# Shaping a minibinder against a four-helix bundle

The target is a four-helix bundle protein from the FCB group of bacteria, and the sequence used here may be just one domain of it.

Target sequence: MTHKDLEVYKLSLDLVEEIYSLTKDFPSSENYGLTSQLRRAAVSLPSNIAEGSSRGSTKDFIRFLNIASGSLSEVETQLIIAERIGYVAFPDTLKNNINSIQKMLYRLKQALTKKIND

The site is a mostly helical surface, with charged side chains toward one end, polar ones in the middle and a hydrophobic patch at the other end. A 94-residue minibinder lies against it, mainly through its second and third helices.

Starting design: SLPTVEEAAKRARKRARKAARDFRAGKISHEELLSILARLQSKFRRVQSRALRALSDSDSDSDSDSSEESRAKAEAAMFAERQKLNKEVVRIVR

A model of the two together, with the target as the first chain:
């Protein structure tokens, strides 16, 4: 399947693993708050990349990549919130990974947009 | 739909600004402010995701050029609304 070969899909799975690791020690009072929200947003990222790639329409793929981008923005902002509350330090390696995925999503969307316009 | 996303974004920004005012007035704690902002952002993301998926699910057989332009405009507007809300939340959090 083509999404399995996408570098952005592979990196998004790595992000999911990292979010689960970071949120493991959040207090139980966050089980239905930040922990659940962060994990749900993180899983949504590769899920929407995979679904978009399987739909067979370039326009649909772009739409699902936009959904994925929204999930990534949510993860980033909620990690900032978690850091400000004092649950976790937001590691530079994770900031770099998020930035890389953001750039890859942008480039993929631009390439797909050019394909439509050809 | 785009009107639904626009209404949700406006409501989320209004609620975010109210939460910031309540925090400054001492009515809610800093943790409560941050929790509210996270929940508003998460809720809006789900509304937008549903609207974007509906564009894909409902338009598979549409041939109209007018329909294609309308969906493209809605998609662009939904992206813009997401960016506005993200900027507002980050501004309040930082």

All structures and outcomes here are computed by structure prediction, with nothing measured at the bench. Each variant is made from the best design so far, called the incumbent, and compared with it. Substitutions are always in the binder.

## Variant 1

Q: Is p.His30Tyr a predicted upgrade?

A: No, a predicted downgrade. His30, in the binder's second helix, has no lasting contact with the target, and the tyrosine variant cannot be placed reliably. The contacts do not explain the setback.

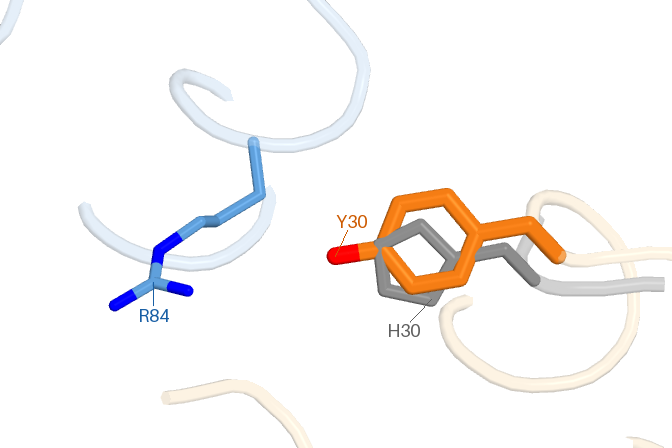
The p.His30Tyr substitution near target Arg84, with the old side chain in gray, the new one in orange and the target in blue. The close-ups each come from a single predicted structure, whose polar contacts are dashed; the text goes by what most predictions agree on, which may be fewer bonds.

## Variant 2

Q: Is p.Glu31Asp expected to increase affinity for the target?

A: No; essentially no change is expected. Both acidic side chains only graze target Ile85, so shortening this one probably gives up little. The starting design remains the incumbent.

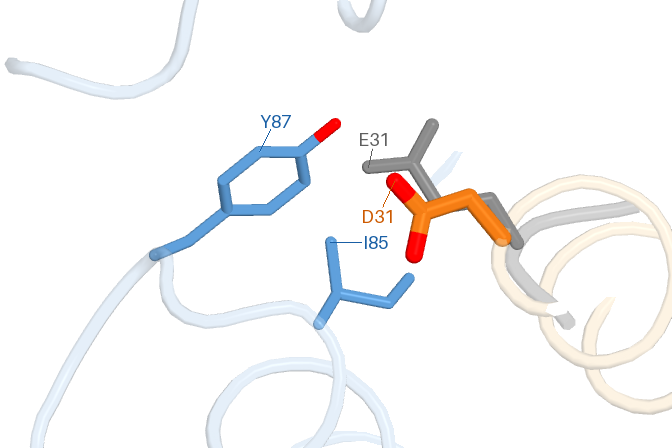
The p.Glu31Asp substitution with target Ile85 and Tyr87.

## Variant 3

Q: Does p.Gln41His reduce the binder's predicted hold on the target?

A: No, the modelled hold becomes firmer. Gln41, in the second helix, rests against target Thr77. Histidine keeps that contact, adds packing against target Glu74 and forms a hydrogen bond to target Gln78. Its ring seems suited to this polar stretch because it offers both a flat face and hydrogen-bonding nitrogens.

Nearby, binder Arg45 trades packing against target Ser71 for hydrogen bonds to the backbone of target Ile67 and Gly70, while target Ile81 gains contact with binder Ala38 and loses it with Val93. This variant becomes the incumbent.

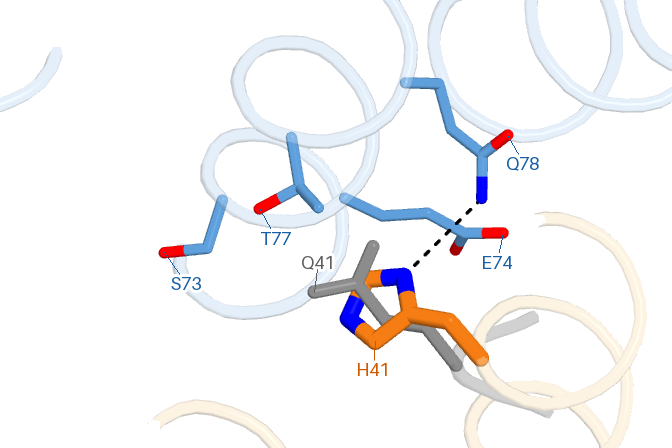
The p.Gln41His substitution with target Ser73, Glu74, Thr77 and Gln78.

## Variant 4

Q: Is p.Val89Asp an upgrade in the predictions?

A: No, it is predicted to be a large downgrade. Val89, in the third helix, only brushes target Thr77, and the variant has no dependable binding arrangement. So slight a contact explains little, though aspartate may unsettle the binder's own helix or packing.

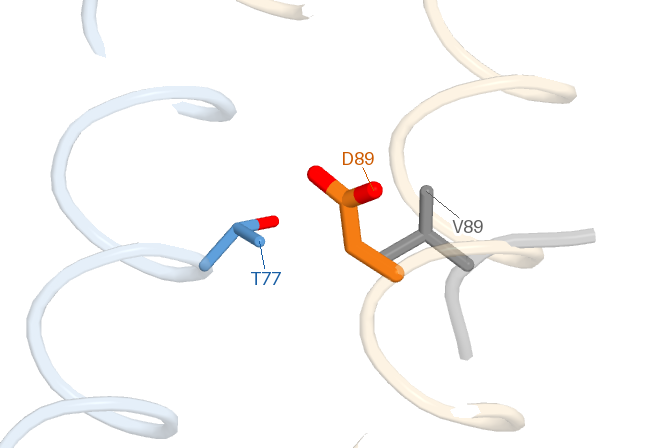
The p.Val89Asp substitution with target Thr77.

## Variant 5

Q: Is p.Arg39Thr/p.Arg53Ser expected to raise affinity?

A: No; a decrease is expected. In the second helix, Arg39 scarcely meets target Gln37, whereas Arg53 engages three target residues: Asn48 by a hydrogen bond, Glu51 by a salt bridge and Phe64 by packing. The variant's placement is uncertain. Losing the reach of Arg53 is a plausible cause, but this pair cannot separate the two effects.

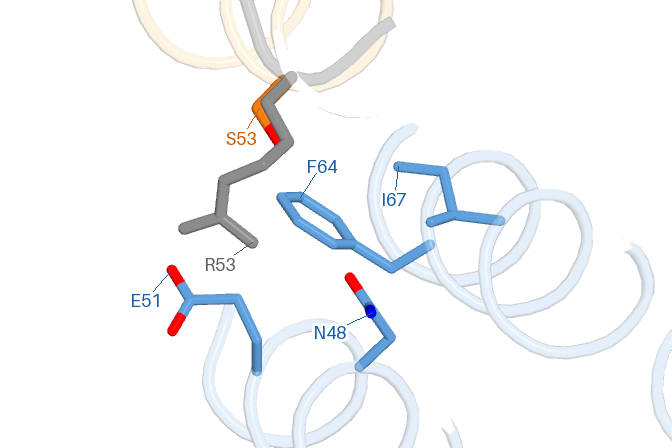
The p.Arg53Ser substitution with target Asn48, Glu51, Phe64 and Ile67.

## Variant 6

Q: Does p.Ala38Leu/p.His41Met loosen the modelled hold?

A: Yes, the predicted hold is greatly reduced. Binder Ala38 sits against target Ile81, its backbone hydrogen-bonded to target Gln78, which is also a partner of His41. No trustworthy complex emerges after the change. Leucine may crowd the interface, and methionine cannot replace histidine's hydrogen bond, but either or both could be responsible.

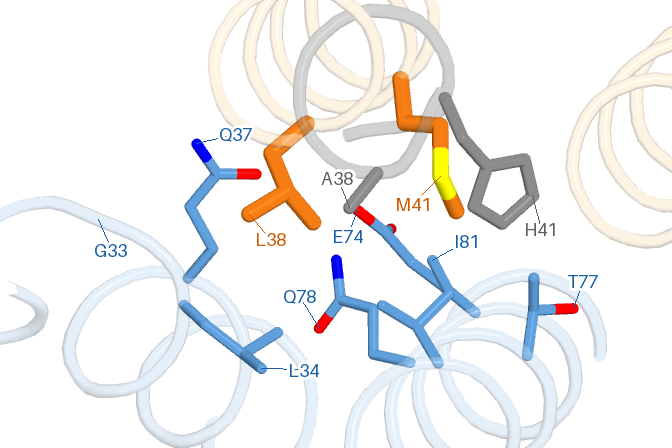
The p.Ala38Leu/p.His41Met substitutions with target residues including Gln37, Glu74, Thr77, Gln78 and Ile81.

## Variant 7

Q: Is p.Ser56Asn a computed upgrade?

A: No, a steep downgrade is predicted. Ser56, late in the second helix, hydrogen-bonds to target Asp60 and Arg63 and lies against target Phe64. With asparagine, the binder has no clear position. Both residues are polar, so serine's small size and bonding geometry probably matter.

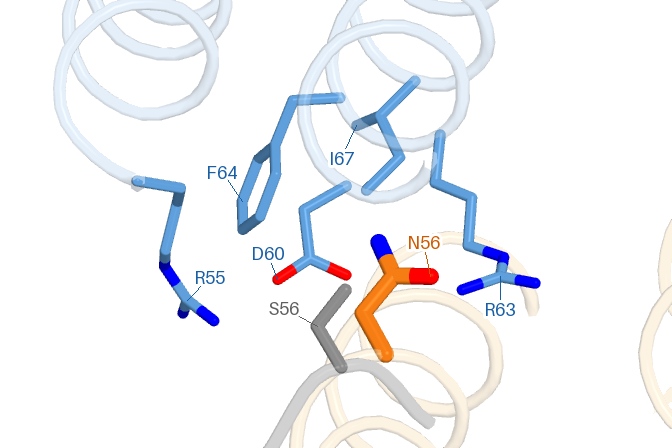
The p.Ser56Asn substitution with target Arg55, Asp60, Arg63, Phe64 and Ile67.

## Variant 8

Q: Should we expect higher affinity from p.Ser42Phe?

A: No; a large decrease is expected. Ser42, in the second helix, touches target Gln37 and hydrogen-bonds to target Glu74. Phenylalanine's contacts cannot be assigned with confidence, but a bulky ring with no polar atoms is probably a poor match for these neighbours.

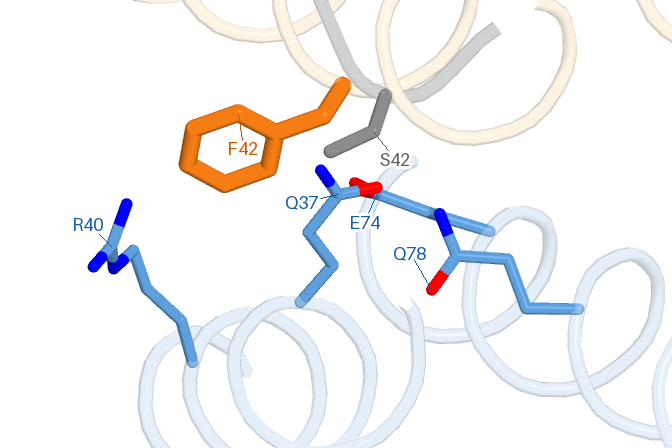
The p.Ser42Phe substitution with target Gln37, Arg40, Glu74 and Gln78.

## Variant 9

Q: Does p.Glu75Tyr weaken the predicted hold?

A: Yes, the modelled hold is reduced. From the third helix, Glu75 lies along target Arg63, forms a salt bridge with it and hydrogen-bonds to target Asn66. Tyrosine still touches Arg63 and hydrogen-bonds to it, but gives up the charge pairing and the Asn66 bond. Binder Leu55 also loses contact with Arg63. New links from binder Ser42 to target Arg40 and from binder Glu68 to target Arg63 apparently fail to compensate.

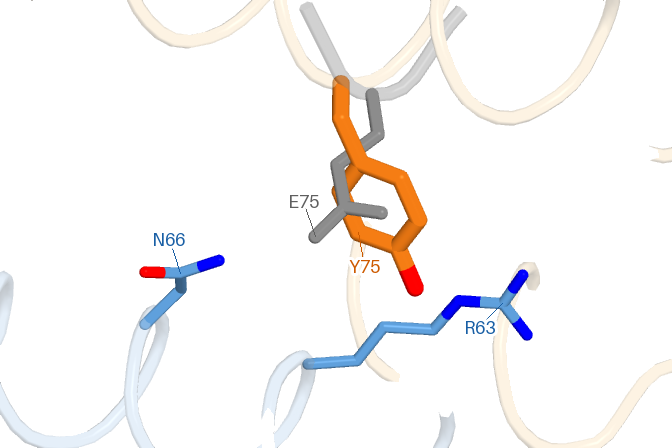
The p.Glu75Tyr substitution with target Arg63 and Asn66.

## Variant 10

Q: Is p.Glu31Val/p.Arg46Asp a predicted upgrade?

A: No, more of a sidegrade in the prediction. Valine, like Glu31, hardly reaches target Ile85. Asp46, in the second helix, replaces a positive charge near target Arg40 with a salt bridge, and the backbone of binder Leu55 gains a hydrogen bond to target Arg63. These contacts look helpful and leave the neutral result unexplained. Neither substitution is kept.

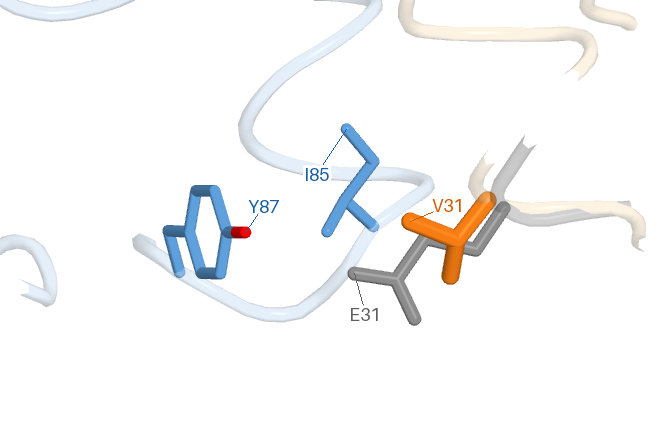
The p.Glu31Val substitution with target Ile85 and Tyr87.

## Variant 11

Q: Is p.Ala38Asn/p.Arg82Gln expected to increase affinity?

A: No; a decrease is expected. In the incumbent, Ala38 meets target Gln78 and Ile81, while Arg82 in the third helix covers target Gly70. The variant yields no reliable arrangement. Crowding at position 38 and shorter reach at 82 are both possible causes.

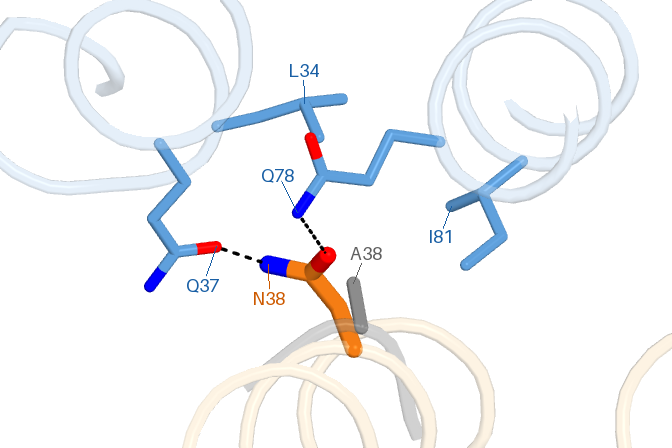
The p.Ala38Asn substitution with target Leu34, Gln37, Gln78 and Ile81.

## Variant 12

Q: Does p.Leu52Ile reduce the computed hold on the target?

A: No, the predicted hold is about the same. Both side chains rest on target Ile67 from the second helix. Isoleucine also touches target Arg63, and binder Ser42 gains a hydrogen bond to target Arg40. Either hydrophobic residue seems adequate, and the incumbent keeps leucine.

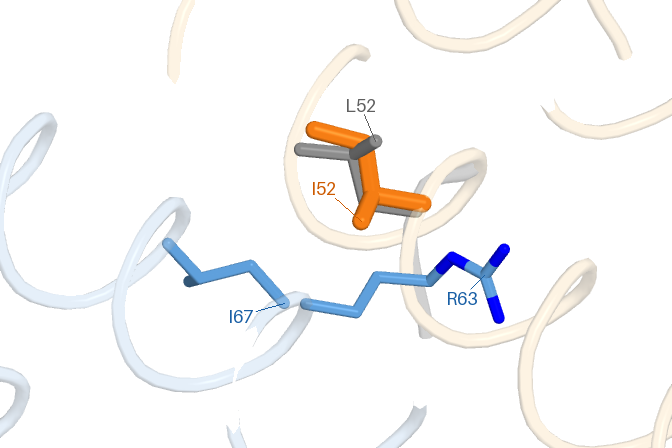
The p.Leu52Ile substitution with target Arg63 and Ile67.

## Variant 13

Q: Is p.Ser42Leu/p.Arg53His an upgrade as modelled?

A: No, a major downgrade is predicted. Leucine cannot make the hydrogen bond that Ser42 offers target Glu74. Histidine, shorter than arginine and mostly neutral, is unlikely to reproduce the links to target Asn48 and Glu51. The new complex is too uncertain to inspect, and neither substitution can be singled out.

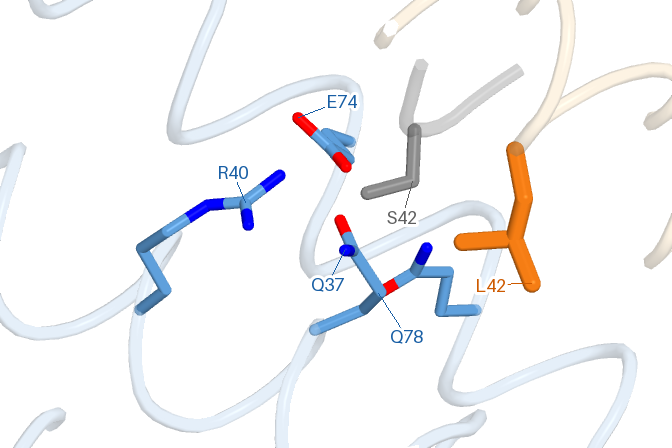
The p.Ser42Leu substitution with target Gln37, Arg40, Glu74 and Gln78.

## Variant 14

Q: Is p.Ser35Leu expected to raise affinity?

A: Yes, an increase is expected. Ser35, in the second helix, makes no consistent contact, whereas leucine reaches the target's Leu34 and Ile85. The gain probably comes from covering hydrophobic surface that serine leaves unused. Leu35 joins His41 in the new incumbent.

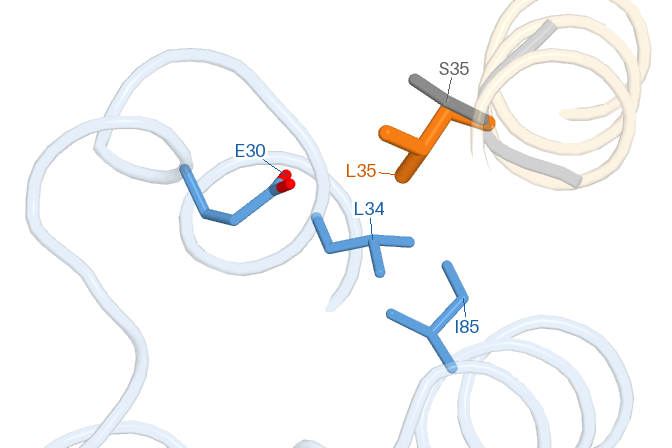
The p.Ser35Leu substitution with target Glu30, Leu34 and Ile85.

## Variant 15

Q: Does p.Arg53Asn loosen the predicted hold?

A: Yes, the modelled hold is sharply reduced. Asparagine still lies against target Phe64, which binder Ser56 also touches in this variant, but the hydrogen bond to target Asn48 and the salt bridge to target Glu51 disappear. This single substitution suggests that packing cannot stand in for arginine's length and charge.

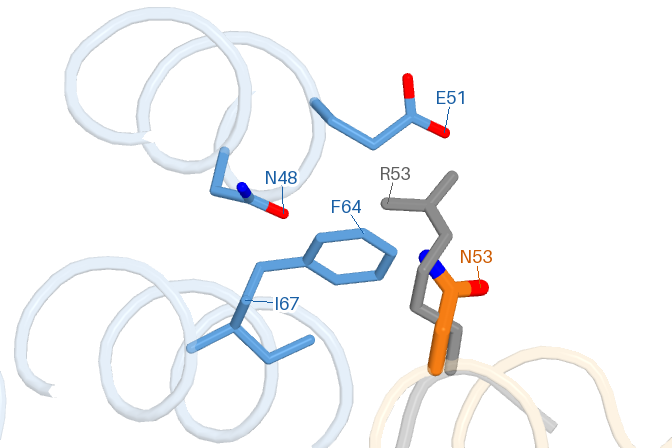
The p.Arg53Asn substitution with target Asn48, Glu51, Phe64 and Ile67.

## Variant 16

Q: Is p.Ala38Asn on its own a predicted upgrade?

A: No, it is predicted to be a severe downgrade. Alanine nestles against target Ile81 with its backbone bonded to target Gln78, while asparagine leaves the binder's placement unresolved. Every variant that enlarges this residue fares worse, which suggests there is little spare room.

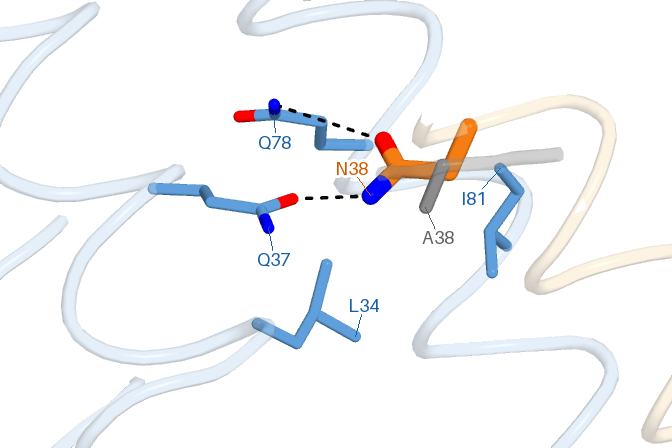
The p.Ala38Asn substitution with target Leu34, Gln37, Gln78 and Ile81.

## Variant 17

Q: Should we expect higher affinity from p.Glu31Lys/p.Val90Leu?

A: Yes, an increase is expected. Glu31 rests against target Ile85 in the incumbent, and lysine keeps that contact while adding a hydrogen bond to target Tyr87. In the third helix, Val90 has no stable target partner, but the longer leucine reaches target Ile80.

Binder Arg82 and Val93 also gain packing against target Gly70 and Ile81 respectively, and binder Asn86 gains a hydrogen bond to target Thr77. Extra reach may help at both substituted positions, although their separate shares are unknown. Both are carried forward.

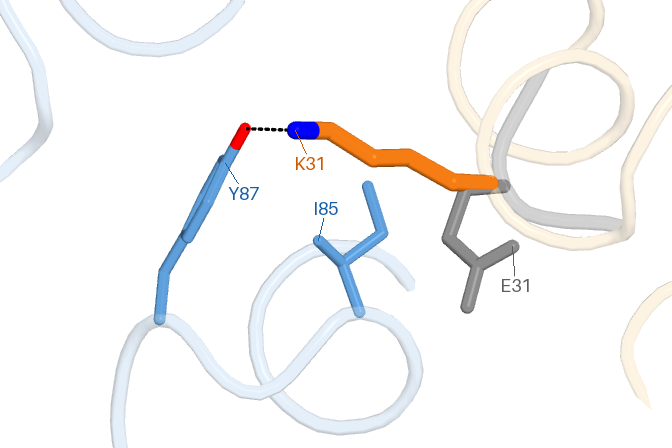
The p.Glu31Lys substitution with target Ile85 and Tyr87.

## Variant 18

Q: Does p.Ser42His reduce the modelled hold?

A: No, the predicted hold is essentially unaffected. Histidine keeps serine's contact with target Gln37 and adds hydrogen bonds to target Arg40 and Glu74, while binder Ser56 loses a backbone hydrogen bond to target Arg55. The contrast with phenylalanine suggests that a ring is tolerated here if it can bond to polar neighbours. The incumbent keeps serine.

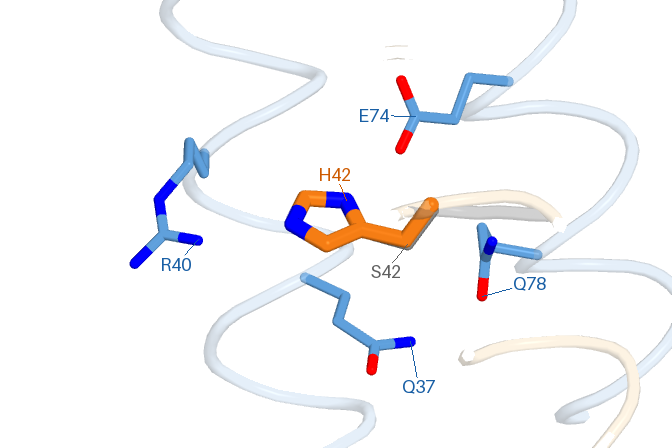
The p.Ser42His substitution with target Gln37, Arg40, Glu74 and Gln78.

## The resulting design

The best design overall is variant 17, which carries p.Glu31Lys/p.Ser35Leu/p.Gln41His/p.Val90Leu. It is predicted to bind far better than the starting design, and its interface is modelled with confidence.

Final sequence: SLPTVEEAAKRARKRARKAARDFRAGKISHKELLLILARLHSKFRRVQSRALRALSDSDSDSDSDSSEESRAKAEAAMFAERQKLNKEVLRIVR

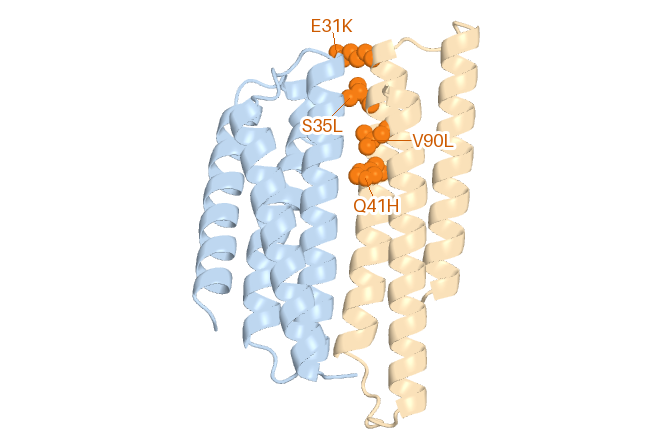
The whole final complex, with the target in pale blue, the binder in pale orange and the side chains that differ from the start as orange spheres.

## What this target wants from a binder

At the charged end of the site, the predictions favor a long, positive Arg53 facing target Asn48 and Glu51, a small, polar Ser56 beside target Asp60, and an acidic Glu75 paired with target Arg63. Leucine or isoleucine at binder position 52 can cover target Ile67.

In the middle, they favor a small Ala38 and a His41 that both packs and hydrogen-bonds, each engaging target Gln78. Binder position 42 accepts serine or histidine. Binder Arg45 pairs with target Glu74, though no variant tests its importance.

At the hydrophobic end, they favor side chains long enough to reach the surface: binder Leu35 against target Leu34 and Ile85 and, as a pair, binder Lys31 and Leu90 against target Tyr87 and Ile80.

The predictions argue against enlarging binder positions 38 or 56, shortening Arg53, trading Glu75 for tyrosine or placing a bulky nonpolar residue at 42. They also disfavor tyrosine at 30 and aspartate at 89, even though the original residues there make little or no contact with the target.